Mutating a nanobody against a Thermoactinomyces DUF6884 protein

The surface this nanobody covers is a largely helical patch on a DUF6884 domain-containing protein from Thermoactinomyces. Hydrophobic side chains run through the patch, flanked by charged ones, and a short loop lies at one edge. Every structure and binding outcome described here comes from computation, and none has been measured.

Target sequence: MKIAFVSCSKMKREIRCPACEMFTSALFRKAFSYCKDHYDQVYILSAHYGLLHEKQMIAPFDRAMRQLSASQRRDWAVRVHIQLLDQLRKQSIAWEEIELVAFYAGEDYRTFLIELFPETIPVVVPLAGLPIGKQLRFFKEQGY

Starting nanobody: EVQLVESGGGLVQAGGSLRLSCVASGITISKRGLAWYRQPPGNERDWVATIYYDTTYYADSVKGRFTVSRDNAKNTLYLQMNSLEPEDTATYYCWDLKKDIWGQGTLVTVSS

Predicted starting complex, target first:
């Protein structure tokens, strides 16, 4: 199975709602929709909540990854890792069933989190190095 | 070849303390993601604690009672278990996240 991680956006709703509806930037919406079509599971990465399932009810928040120190980003990465393991356990999914993990998320989100995956699982960052405009172009060219 | 060998398990009375050790070979444990899991009799493996760099993170059931640490000079991961309860009875395993390698486990039995 293939798993995708999509980072949240600054732009968000002001009311409690499902995580997939909270983030309103064009980049988030396109990336999330794209990943829903191309991956078996999609999770949202939040500086405040850690790992979010798309239907999880959340309140808005003002925390950003760029505000965290390296030590705080490592703490966050371990939290996300544990949240992911709990999600996989609840679904009876073993590590061996994971074909790859993909990050649609900036370095602040992915750098330490990648280190917490078994080396036998391929990790990809499909839009690595692309500025926001080129990322948006990629999705638009795919019909998103 | 990577090996993890747990030790320090045994029989202890409720309220007691025990320190588990996990000696690593074939890897250097500094800055790695390493974890303790436990398997109660007849049950699945449950996460206990994780260490990564100086980050430690604990299952709710053991917070405040258990402490994970490492000694880089001895290439050893520790789990200090205090205020032990009968529900802590399990085989305890250490796990290296990157290599996906488990030790053979050490049995902890907590009597009432």

Residues are numbered sequentially along each chain, with no antibody numbering scheme. At the start, the binder's CDR2 loop lies across target Arg74 to Ile82 and reaches Phe112, Glu115 and Leu116. Framework Trp47 also rests on target Ile82. CDR3 covers target His81, Leu85 and Trp95 and runs alongside the loop from Phe117 to Glu119. Each step mutates the best design so far, called the template.

Step 1. Against the template, Y53G/T55V is predicted to leave a far poorer binder. In CDR2, binder Tyr53 lies against target Arg74, while binder Thr55 touches target Asp75 and Val78 and hydrogen-bonds to the aspartate. Glycine removes the ring, and valine replaces the hydroxyl with a methyl. The variant has no reliable placement on the target, so we cannot trace the damage to either mutation.

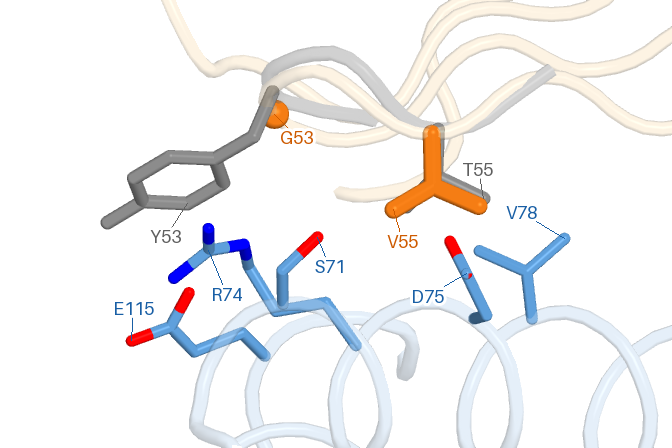
Y53G/T55V laid onto the template's pose near target Arg74, Asp75 and Val78, with old side chains gray, new ones orange and target residues blue. Here and below, any dashes link polar atoms that lie close in one sampled model; some don't hold up in repeat predictions, and the text doesn't count them.

Step 2. As a variant of the template, Y52L/Y57H is computed to be a much weaker binder. Binder Tyr52 spans target Arg74, Val78, Phe112, Glu115 and Leu116, and hydrogen-bonds to Glu115. Leucine loses Phe112 and Glu115, although binder Tyr53 picks up the former. Binder His57 gains a hydrogen bond to target Asp75 as Thr55 loses its own, and it gives up the tyrosine's contacts with target Arg79 and Ile82. Reduced reach at either position could explain the drop.

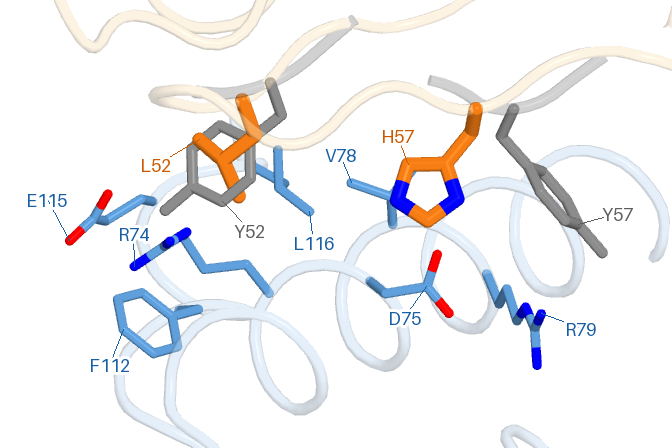
Y52L/Y57H among target Arg74, Asp75, Val78, Arg79, Phe112, Glu115 and Leu116.

Step 3. According to the prediction, K98Q/D100E makes the binder far worse at holding the target. In CDR3, binder Lys98 hydrogen-bonds to the backbone of target Glu115, Phe117 and Glu119. Binder Asp100 rests on target Pro118, close to the like-charged Glu96. No dependable pose emerges for the variant. Removing a positive charge while keeping a negative one plausibly suits this acidic edge poorly.

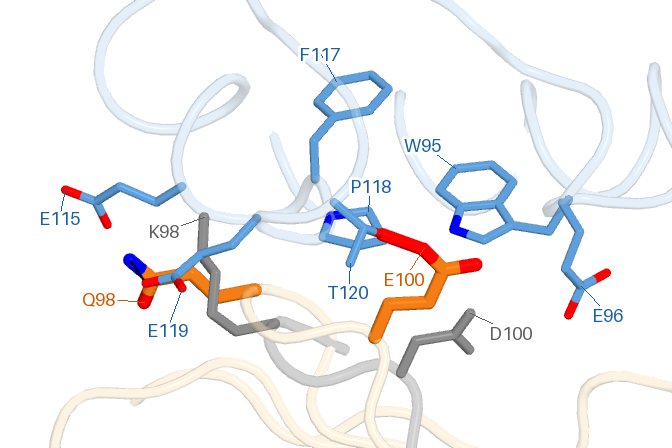
K98Q/D100E beside target Glu96, Glu115, Phe117, Pro118 and Glu119.

Step 4. If you make G33E/L97F in this binder, predicted binding goes down sharply. Binder Gly33, in CDR1, only grazes target Leu116, while binder Leu97 sits against target His81 and Leu116. Both mutations add bulk, and the variant finds no convincing pose. One possibility is that glutamate forces a charged side chain into a tight, hydrophobic space.

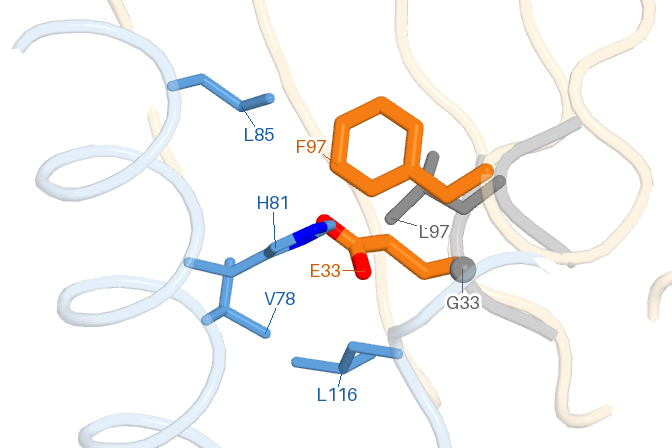
G33E/L97F near target Val78, His81, Leu85 and Leu116.

Step 5. With K98R/D100N, the binder is predicted to hold the target more firmly. Binder Arg98 keeps the positive charge and the backbone hydrogen bonds to target Phe117 and Glu119, though it loses Glu115. Binder Asn100 stays on target Pro118 and hydrogen-bonds to Glu96, where aspartate placed like charges together. Relief of that repulsion is a reasonable explanation, but arginine may contribute too. This variant becomes the template.

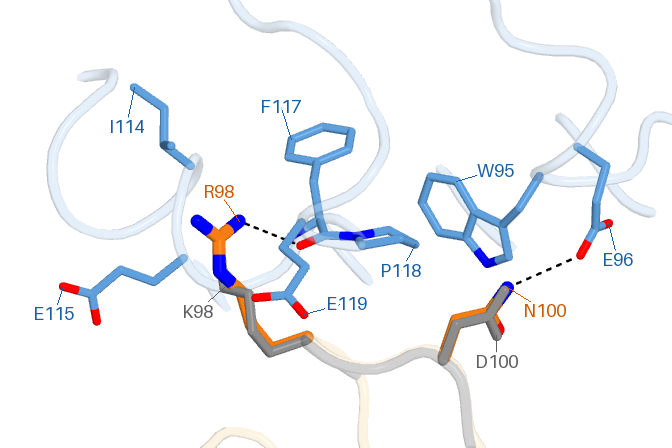
K98R/D100N beside target Glu96, Glu115, Phe117, Pro118 and Glu119.

Step 6. Against the template, G33F/R98M is expected to leave a far poorer binder. Phenylalanine puts a large ring where binder Gly33 just brushes target Leu116. Methionine removes the charge of binder Arg98 next to target Glu119. The complex cannot be placed with confidence. Crowding and lost attraction are both candidates, echoing steps 4 and 3 respectively.

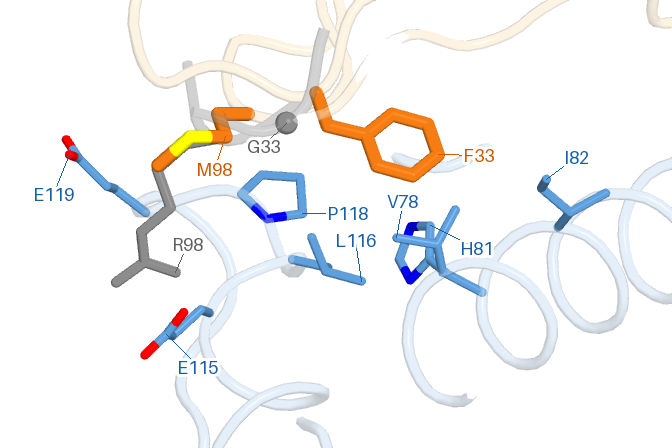
G33F/R98M near target Val78, His81, Leu116 and Glu119.

Step 7. As a variant of the template, Y57K/L97I is a stronger predicted binder. Binder Lys57 retains the tyrosine's contacts with target Val78, Arg79 and Ile82 and adds a salt bridge to Asp75. Lysine can do both because its charge sits at the end of a hydrocarbon chain. Binder Ile97 keeps target His81 and Leu116 and adds Phe117. Elsewhere, binder Arg98 now touches target Glu115, and binder Thr55 loses its hydrogen bond to target Asp75. Either mutation could supply the gain, and both join the template.

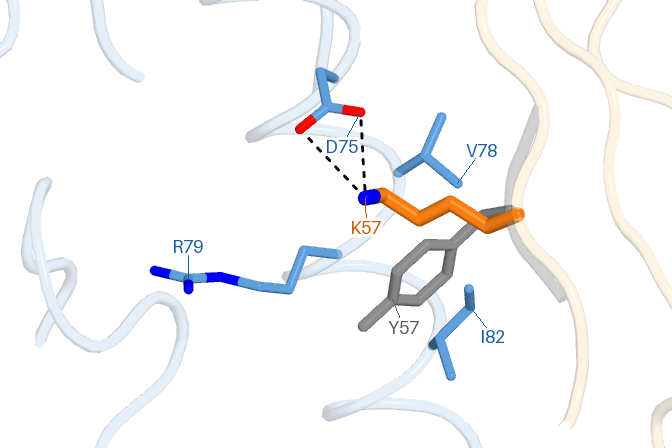
Y57K with target Asp75, Val78, Arg79 and Ile82.

Step 8. According to the prediction, T55F/R98K makes the binder much worse at holding the target. The pose shifts: binder Phe55 leaves target Val78 and lies against Ser71, Arg74 and Asp75. Binder Lys98 keeps only its backbone bond to target Glu119. Binder Thr50 comes off target Val78, and the template's salt bridge from binder Asp54 to target Arg74 breaks. Since lysine made good contacts at position 98 initially, the bulky phenylalanine is the likelier cause.

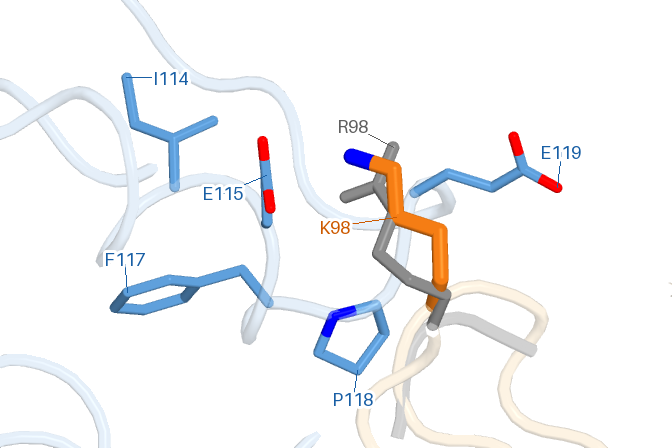
R98K beside target Glu115, Phe117, Pro118 and Glu119.

Step 9. If you make Y53A/W95F, modelled binding falls steeply. Binder Ala53 hardly reaches target Arg74. In the template, the binder's Trp95 rests against His81, Leu85 and Trp95 of the target, but the smaller phenylalanine makes no lasting contact. Binder Thr55 gains a contact with target Arg74 and a hydrogen bond to Asp75, apparently too little to offset the lost aromatic packing.

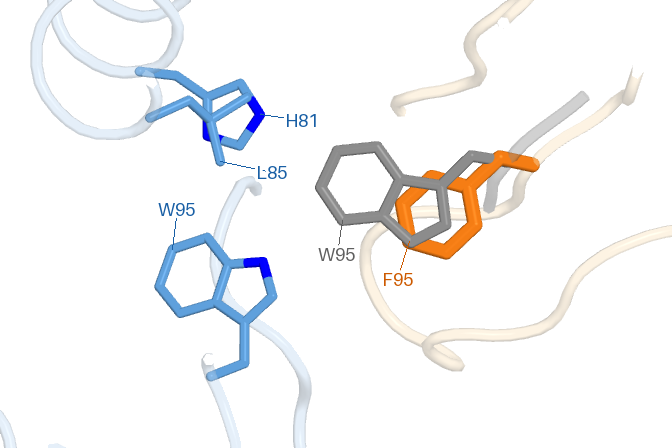
W95F facing target His81, Leu85 and Trp95.

Step 10. With D54S/I97F, the binder is predicted to hold the target about as firmly, so the template stays. Binder Ser54 forfeits the salt bridge to target Arg74, and binder Phe97 keeps target His81 and Leu116 but loses Phe117. Neither lost contact seems essential. Phenylalanine's fit here also points to G33E as the main problem in step 4, although the template has since changed.

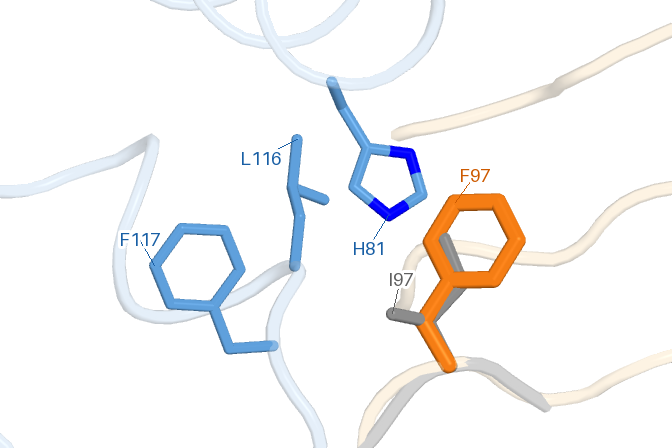
I97F with target His81, Leu116 and Phe117.

Step 11. Against the template, Y53W/D54E is predicted to leave binding essentially unchanged. Binder Trp53 lies on target Arg74 as tyrosine did. The longer Glu54 preserves the binder's salt bridge to that arginine and adds a hydrogen bond to target Ser71. An extra bond need not help, perhaps because water competes for these polar groups. Neither mutation is kept.

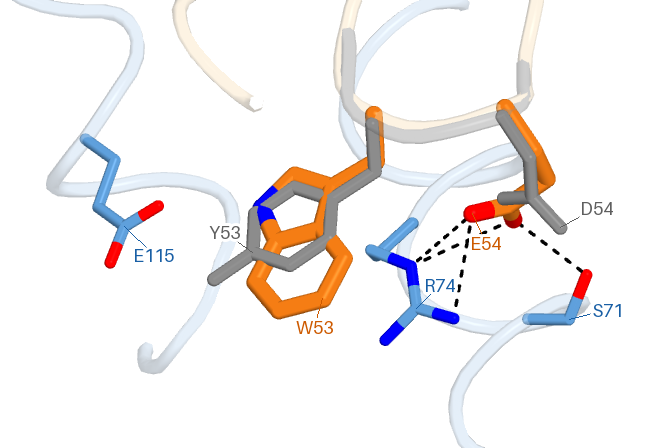
Y53W/D54E near target Ser71, Arg74 and Glu115.

Step 12. As a variant of the template, Y53H/K99S is computed to be about equally effective, and is not carried forward. Binder His53 is another flat ring against target Arg74. Binder Ser99 gives up lysine's salt bridge to target Glu119, which suggests that this bridge is dispensable. Meanwhile, binder Thr55 regains its hydrogen bond to target Asp75, and binder Lys57 slips off target Ile82.

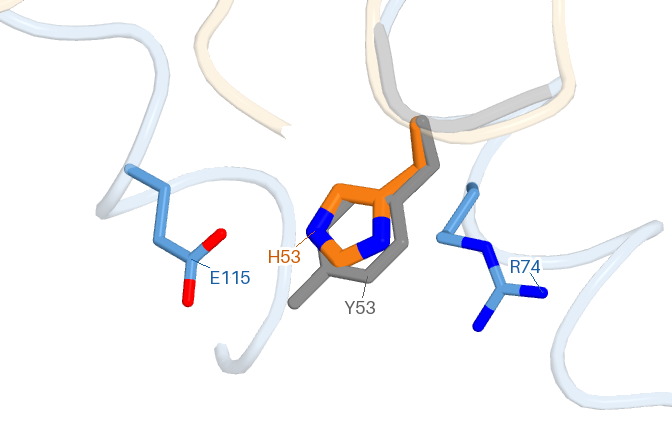
Y53H near target Arg74 and Glu115.

Step 13. According to the prediction, D54T/N100I makes the binder far worse at holding the target. Binder Thr54 loses target Arg74, while binder Ile100 keeps target Pro118 and adds target Trp95. Farther away, binder Lys57 loses its salt bridge to target Asp75, though Thr55 bonds there again, and binder Trp95 leaves target Leu85. Because losing the Arg74 bridge was tolerated in step 10, suspicion falls on isoleucine near the charged target Glu96, but threonine's branched shape could also matter.

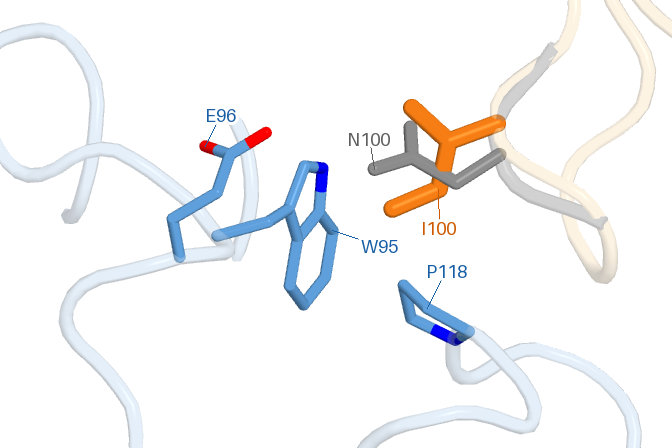
N100I beside target Trp95, Glu96 and Pro118.

Step 14. If you make Y52W/R98H, expected binding goes down greatly. Binder Trp52 touches the same target residues as tyrosine but lacks its hydrogen bond to Glu115. Binder His98, shorter than arginine and mostly neutral, holds on to target Glu119 but loses Glu115 and the bond to Phe117. Binder Ile97 also leaves target Phe117, while binder Asn100 gains target Trp95. Both mutations remove polar anchors, so either may be responsible.

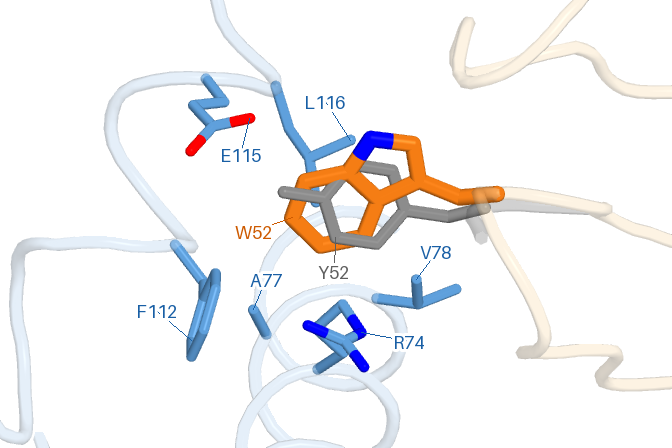
Y52W among target Arg74, Val78, Phe112, Glu115 and Leu116.

Step 15. With K31G/Y53W, the binder is predicted to hold the target about as firmly as before. Position 31, in the binder's CDR1, makes no persistent contact as either lysine or glycine. Binder Trp53 again covers target Arg74, consistent with this site accepting different aromatic rings. The template is retained.

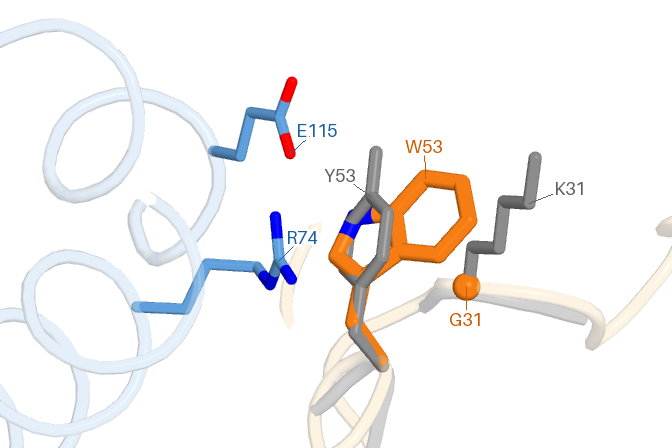
K31G/Y53W with target Arg74 and Glu115.

The best design overall is the template from step 7, carrying Y57K/L97I/K98R/D100N. It is predicted to bind far better than the starting nanobody, and its interface is modelled with confidence.

Final nanobody: EVQLVESGGGLVQAGGSLRLSCVASGITISKRGLAWYRQPPGNERDWVATIYYDTTKYADSVKGRFTVSRDNAKNTLYLQMNSLEPEDTATYYCWDIRKNIWGQGTLVTVSS

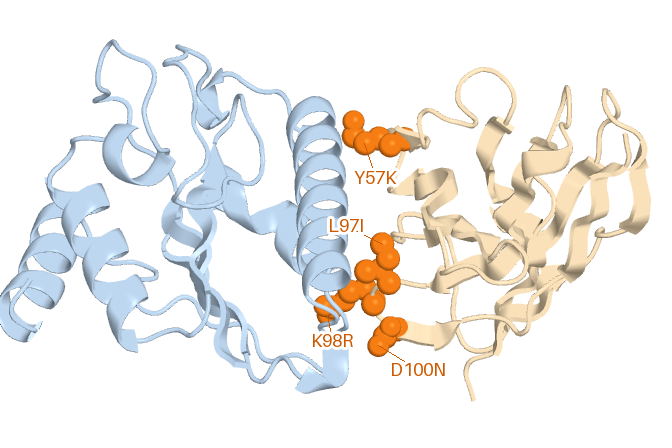
The final complex, with the target pale blue, the binder pale orange and side chains that differ from the start as orange spheres.

What does this target want from a binder? Mutations were tested in pairs, so preferences at single positions remain inferences. In CDR2, the predictions favor Tyr52, which combines broad packing with a hydrogen bond to target Glu115, and an aromatic ring at 53 against target Arg74. They also favor a compact Thr55, and Lys57 reaching target Asp75 across Val78.

In CDR3, they favor Trp95 against target His81, Leu85 and Trp95, and a hydrophobic residue such as isoleucine at 97 against target Leu116. Position 98 seems to need a long, positive side chain along the target's acidic loop. Position 100 appears best neutral and polar, even though the asparagine's hydrogen bond to target Glu96 does not persist in the final model.

Binder positions 31, 54 and 99 look more forgiving. The predictions argue against large side chains in place of Gly33, shrinking the rings at 52, 53 or 95, bulk at 55, losing the charge at 98, and an acidic or hydrophobic residue at 100.